Target, the ubiquitin-like domain of the Caenorhabditis elegans ubiquitin-like protein 1-ribosomal protein eS31 fusion: MVFVKTLHRTLFLEVAANEDVLSIKQKIEAAEGIPAEEQRLCYAGRQLEDSDCGIDSEATIYVNLELLGG

Starting antibody Fv: VH: QVQLVQSGAEVKKPGASVKVSCKGSGYTLTNYDPHWVRQAPGQRLEWIGEIIPYYRSARYNQKFKGRVTLTVDISASTAYMELSSLRSEDTAVYYCAREPDKGVGPHIWGQGTLVTVSS VL: DVVMTQSPLSLPVTPGEPASISCRSSQSLVVSKDFNALNWYLQKPGQSPQLLIYGGSKRYSGVPDRFSGSGSGTDFTLKISRVEAEDVGVYYCMQILQLPITFGQGTKVEIK

The site centered on the target's β-strands, including Phe3, Lys5, Phe12 and Tyr62, and extended to loops bearing Arg40 to Gln47 and Glu58. Antibody residues are marked heavy-chain or light-chain and numbered sequentially along each chain; unmarked residues are the target's. All structures and binding outcomes were computed, and none was tested experimentally.

## Variant 1

Heavy-chain E99D and D101E altered a salt-bridge partner of Lys5 and a peripheral residue, while light-chain F35P removed a ring contacting Met1, Phe3 and Phe12. This variant was predicted to bind more weakly than the starting design. No reliable pose emerged, leaving the cause unresolved.

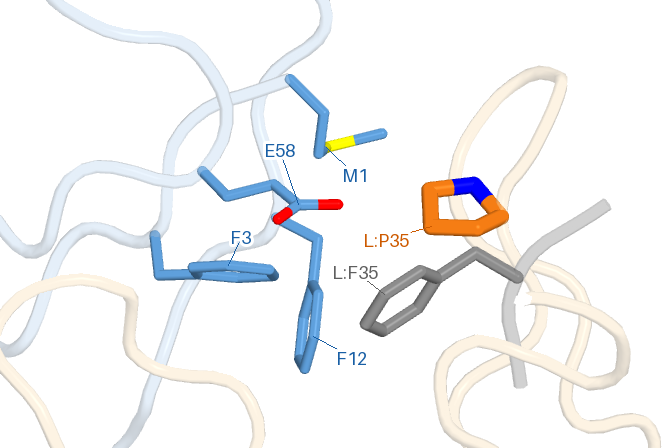
Light-chain F35P (old side chain gray, new orange) with target Met1, Phe3, Phe12 and Glu58 (blue). These views use one predicted model apiece and draw its polar contacts as dashes; a bond that most other predictions lack is treated as absent in the text.

## Variant 2

Heavy-chain I52V and Y55M changed two neighbors of Tyr62, the latter also touching Cys42, Val63 and Asn64. Introducing them left predicted affinity about unchanged, and neither was kept. The valine retained Tyr62, while the methionine met Thr6, Leu7 and Val63, perhaps trading one patch for another.

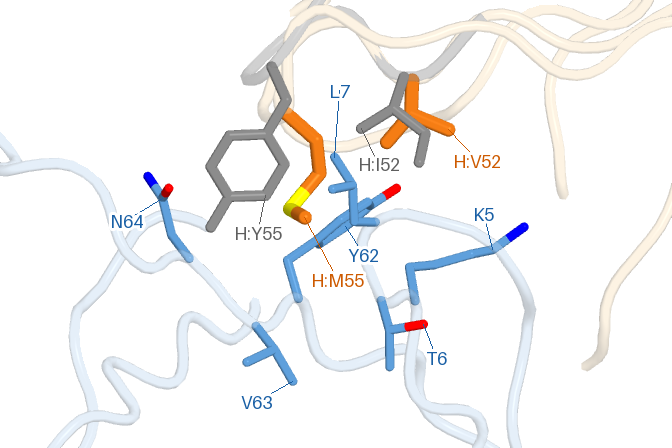
Heavy-chain Y55M and I52V near target Leu7, Tyr62 and Val63, with the old binder superimposed on the new pose.

## Variant 3

Heavy-chain Y54F removed a hydroxyl from a ring touching Cys42 and Gly45; light-chain F35Y added one beside Met1, Phe3 and Phe12. The pair was predicted to be affinity-enhancing and became the running best. Heavy-chain Phe54 contacted Cys42, Tyr62 and Asn64, heavy-chain Tyr55 gained a hydrogen bond to the Lys5 backbone, and the light-chain ring kept its partners. Either mutation could have been responsible.

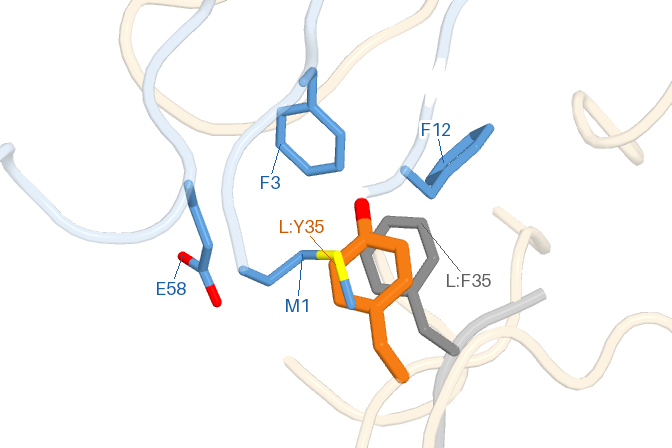
Light-chain F35Y with target Met1, Phe3 and Phe12.

## Variant 4

Heavy-chain N31L and F54H and light-chain V31W replaced residues touching Ala44, Cys42 and Phe12, respectively. The modeled variant roughly matched the running best and was set aside. Heavy-chain His54 hydrogen-bonded to Asn64 and light-chain Trp31 reached Phe3, possibly offsetting lost bonds to Gly45 and Tyr62.

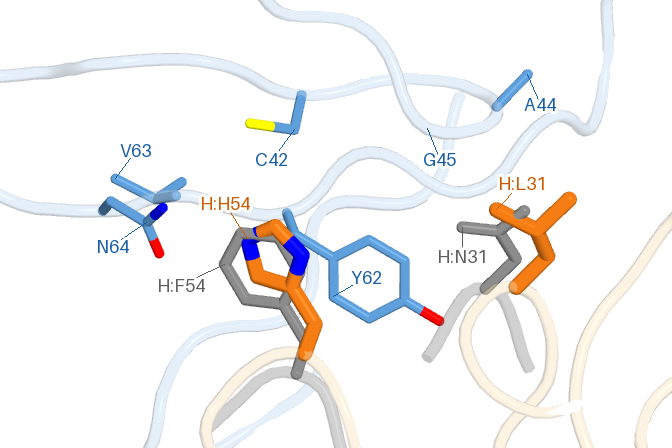
Heavy-chain F54H and N31L with target Cys42, Ala44 and Asn64.

## Variant 5

Heavy-chain R59T removed an arginine hydrogen-bonded to Thr6, Arg9 and Thr10; heavy-chain G103Q replaced a glycine paired backbone to backbone with Glu58. Carrying both, the antibody formed a far weaker predicted interaction than the running best. It could not be placed confidently, so contacts offered no explanation.

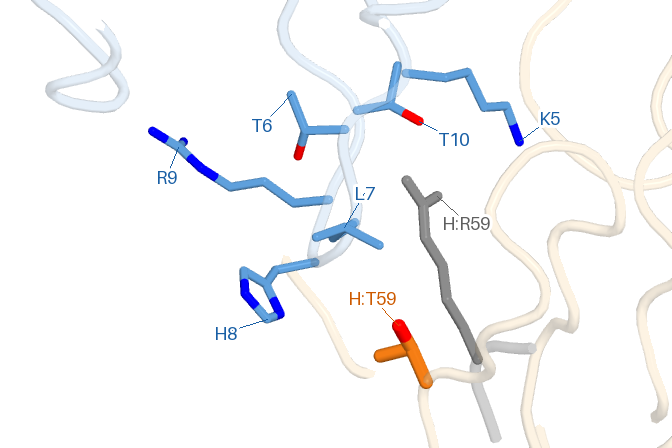
Heavy-chain R59T with target Lys5 through Thr10.

## Variant 6

Heavy-chain S57R, R59Y and V104L changed a serine grazing Leu7, the same arginine, and a valine against Phe3 and Phe12. Introducing them decreased predicted affinity. Heavy-chain Arg57 and Tyr59 both bonded to the Leu7 backbone, probably a poor substitute for the original arginine's network. The new leucine kept both phenylalanines, but light-chain Tyr35 lost Met1 and Phe12.

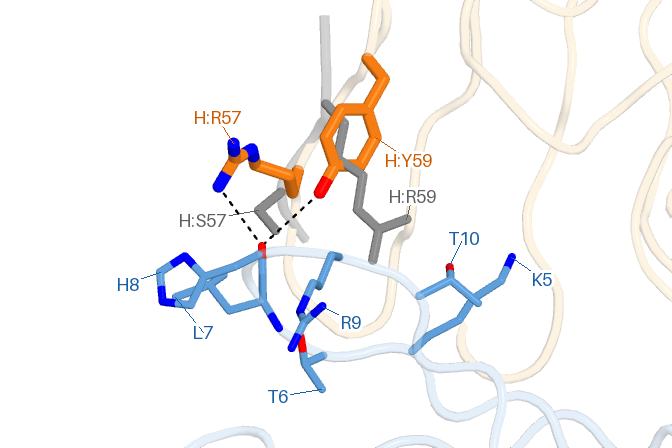
Heavy-chain R59Y and S57R with target Lys5 through Thr10.

## Variant 7

Heavy-chain N31I, Y55I and D101Y replaced an asparagine bonded to Gly45, a tyrosine bridging the Lys5 and Val63 strands, and a peripheral aspartate. The set was predicted to be affinity-reducing. Heavy-chain Tyr101 reached Ala44, but heavy-chain Ile31 only grazed Tyr62 and heavy-chain Ile55 touched only Asn64. The isoleucines likely sacrificed both packing and hydrogen bonds.

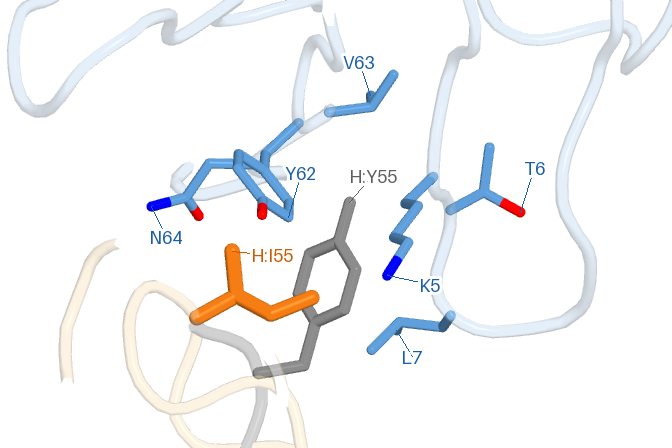
Heavy-chain Y55I with target Lys5, Tyr62, Val63 and Asn64.

## Variant 8

Heavy-chain Y55F altered that bridging tyrosine, alongside heavy-chain L29F, outside the interface, and light-chain V31A, beside Met1 and Phe12. This variant outperformed the running best in predicted binding and replaced it. Heavy-chain Phe55 lay against Arg40, Cys42 and Tyr62 to Asn64, heavy-chain Phe54 shifted to Gly45 through Gln47, and light-chain Ala31 retained Phe12. Fuller coverage of the loop may have helped, although no mutation was tested alone.

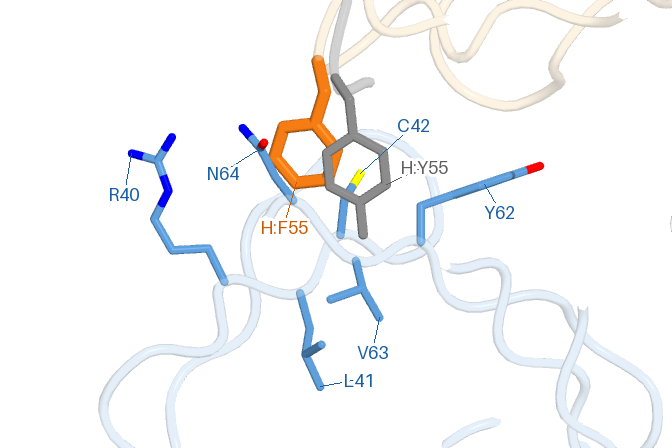
Heavy-chain Y55F near target Arg40, Cys42 and Tyr62, with the old binder superimposed on the new pose.

## Variant 9

Heavy-chain D33I removed a carboxylate bonded to Lys5 and Tyr62; light-chain K33H changed a residue skimming Glu14. With these mutations, the modeled interaction was far weaker than that of the running best. The histidine stayed marginal, and the isoleucine touched Lys5 and Tyr62 without bonding, suggesting that packing could not replace charge pairing.

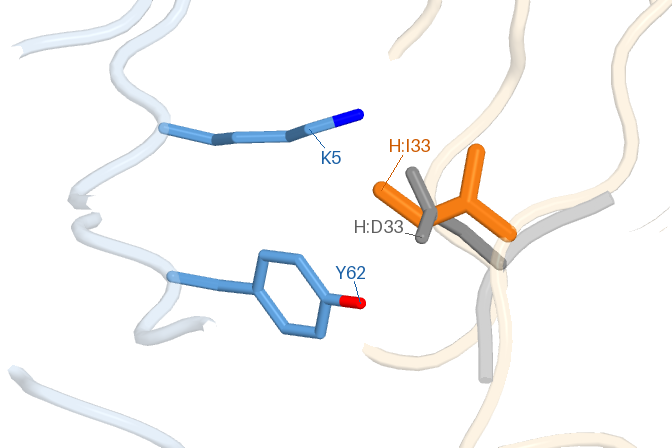
Heavy-chain D33I with target Lys5 and Tyr62.

## Variant 10

Heavy-chain T30S and G103H changed a threonine grazing Gly45 and the glycine bonded to Glu58. Introducing them lowered predicted affinity. The serine made no steady contact, and Glu58 lost its hydrogen bonds to the heavy-chain backbone and light-chain Tyr54. The histidine's bulk probably prevented close approach.

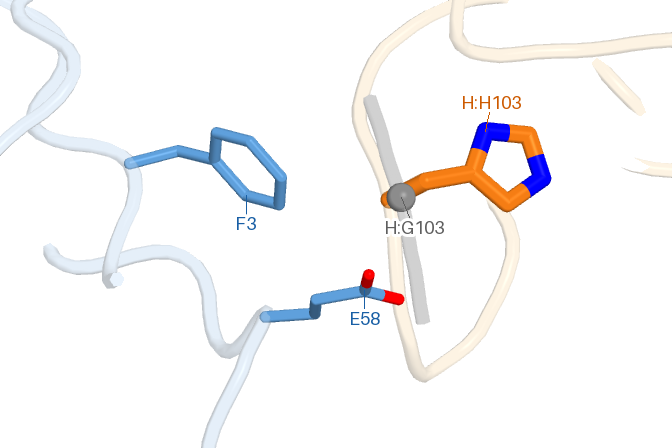
Heavy-chain G103H with target Phe3 and Glu58.

## Variant 11

Heavy-chain R59Y and G103V replaced the arginine along Lys5 to Thr10 and the same glycine. The pair was predicted to be strongly affinity-reducing. The tyrosine bonded to the Thr6 and Val63 backbones, but not to Arg9 or Thr10. Glu58 again lost both hydrogen bonds, consistent with little room for a side chain in place of glycine.

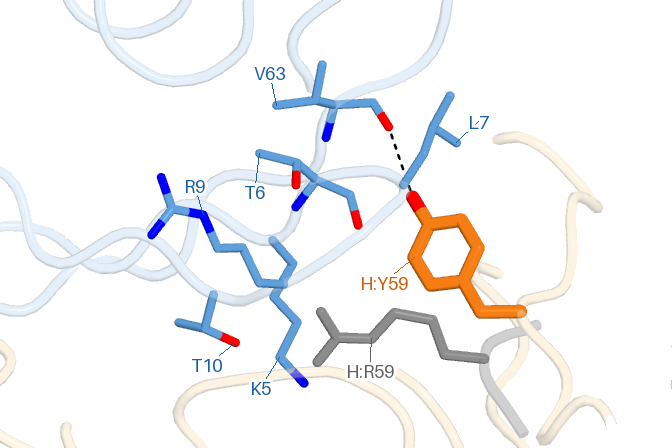
Heavy-chain R59Y with target Thr6, Arg9, Thr10 and Val63.

## Variant 12

Heavy-chain N31Y and F55Q and light-chain Y54N altered contacts with Gly45, the Cys42/Tyr62 patch and Glu58, respectively. The variant greatly underperformed the running best in computed binding. Heavy-chain Tyr31 engaged Ala44 and Gly45, but the glutamine made only a hydrogen bond to Val63, and the asparagine scarcely reached Glu58. Losing both rings plausibly outweighed any gain.

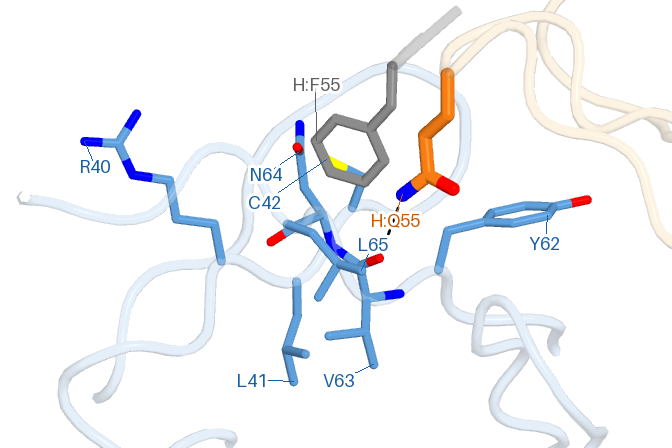
Heavy-chain F55Q with target Arg40, Cys42, Tyr62 and Val63.

## Variant 13

Heavy-chain P34I changed a residue without steady target contact, and heavy-chain F54Y a ring against Cys42 and Gly45 to Gln47. Carrying both, the antibody formed a stronger predicted interaction and became the running best. The tyrosine hydrogen-bonded to the Gln47 backbone, and heavy-chain Phe55 gained Leu41. The restored hydroxyl may have suited the ring's shifted position, or removing proline may have eased the backbone.

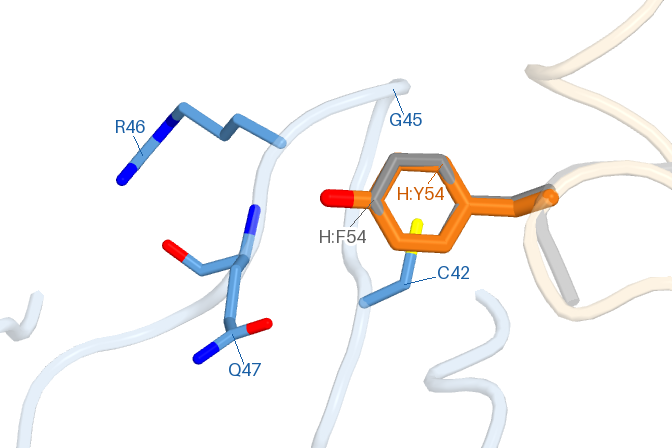
Heavy-chain F54Y with target Cys42, Gly45, Arg46 and Gln47.

## Variant 14

Heavy-chain Y54L replaced that Gln47-bonded tyrosine, and light-chain K33R the lysine near Glu14. Introducing them decreased predicted affinity. Although the arginine's backbone bonded to Glu14, the leucine held only Cys42, and heavy-chain Phe55 lost Arg40 and Leu41. Leucine was probably too short to cover the loop.

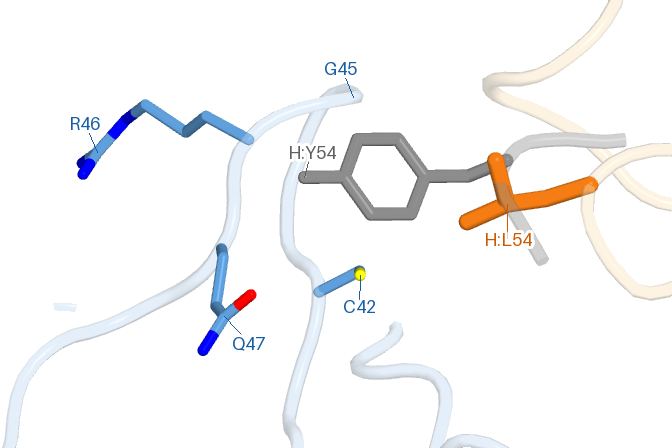
Heavy-chain Y54L with target Cys42, Gly45, Arg46 and Gln47.

## Variant 15

Heavy-chain I52V trimmed a residue touching Tyr62 and Leu65; heavy-chain F55G removed the ring on the Cys42/Tyr62 patch. The pair was predicted to be strongly affinity-reducing. The valine kept its partners, whereas the glycine merely grazed Glu66. Because heavy-chain I52V had been tolerated in variant 2, the missing ring was the likelier cause.

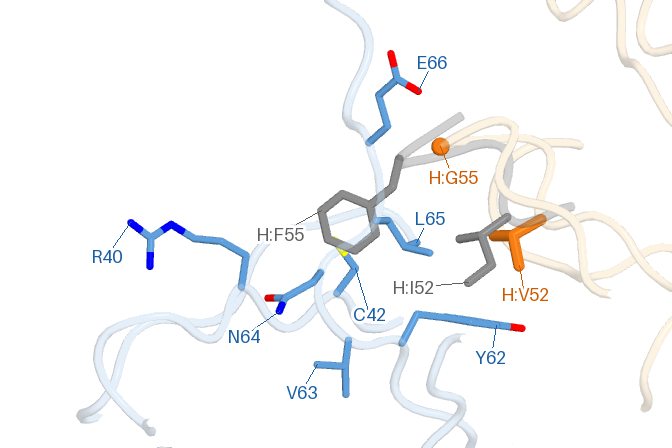
Heavy-chain F55G and I52V with target Cys42, Tyr62, Leu65 and Glu66.

## Variant 16

Heavy-chain Y54H and E99Q changed the Gln47-bonded tyrosine and a salt-bridge partner of Lys5. This variant fell far below the running best in predicted binding. The histidine touched Cys42 and Asn64, and the glutamine offered Lys5 only a neutral hydrogen bond. Histidine had been tolerated in variant 4, which pointed toward the lost charge, although lost loop contacts may also have mattered.

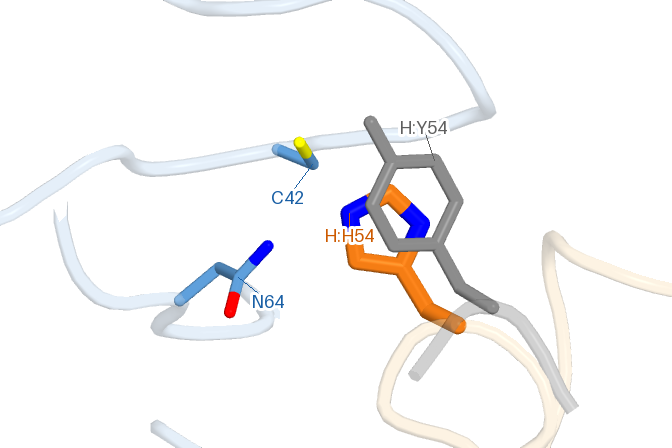
Heavy-chain Y54H near target Cys42 and Asn64, with the old binder superimposed on the new pose.

## Final design and target preferences

The best design overall was variant 13: VH: QVQLVQSGAEVKKPGASVKVSCKGSGYTFTNYDIHWVRQAPGQRLEWIGEIIPYFRSARYNQKFKGRVTLTVDISASTAYMELSSLRSEDTAVYYCAREPDKGVGPHIWGQGTLVTVSS VL: DVVMTQSPLSLPVTPGEPASISCRSSQSLVASKDYNALNWYLQKPGQSPQLLIYGGSKRYSGVPDRFSGSGSGTDFTLKISRVEAEDVGVYYCMQILQLPITFGQGTKVEIK

It carried heavy-chain L29F, P34I and Y55F and light-chain V31A and F35Y, with heavy-chain position 54 back at tyrosine. Its predicted binding was far better than that of the start, and its interface was modeled with moderate confidence.

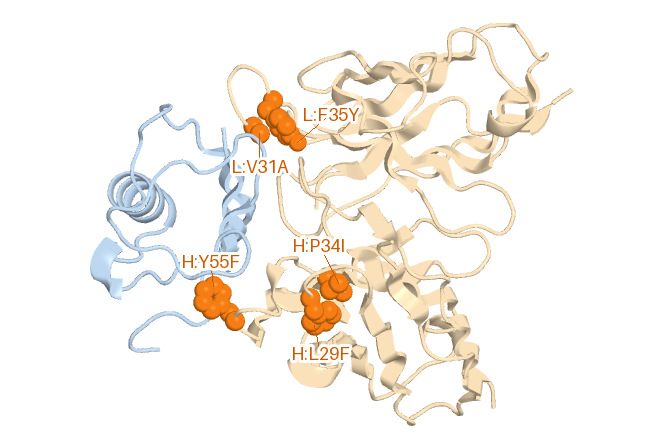
The final complex, with the target pale blue, the antibody pale orange and side chains differing from the start as orange spheres.

Because mutations always came in groups, preferences at single positions remained inferences. The predictions favored acidic partners for Lys5 (heavy-chain Asp33, Glu50 and Glu99) and aromatic rings over the Cys42 loop and Tyr62 (heavy-chain Tyr54 and Phe55). They also favored heavy-chain Arg59 for its hydrogen bonds, despite the nearby positive Lys5, and heavy-chain Gly103 with light-chain Tyr54 at Glu58. Hydrophobic cover for Phe3 and Phe12 came from heavy-chain Val104 and light-chain Tyr35. The predictions argued against neutralizing the acids around Lys5, replacing heavy-chain Arg59, adding a side chain at heavy-chain position 103, or exchanging the two heavy-chain rings for small or branched residues.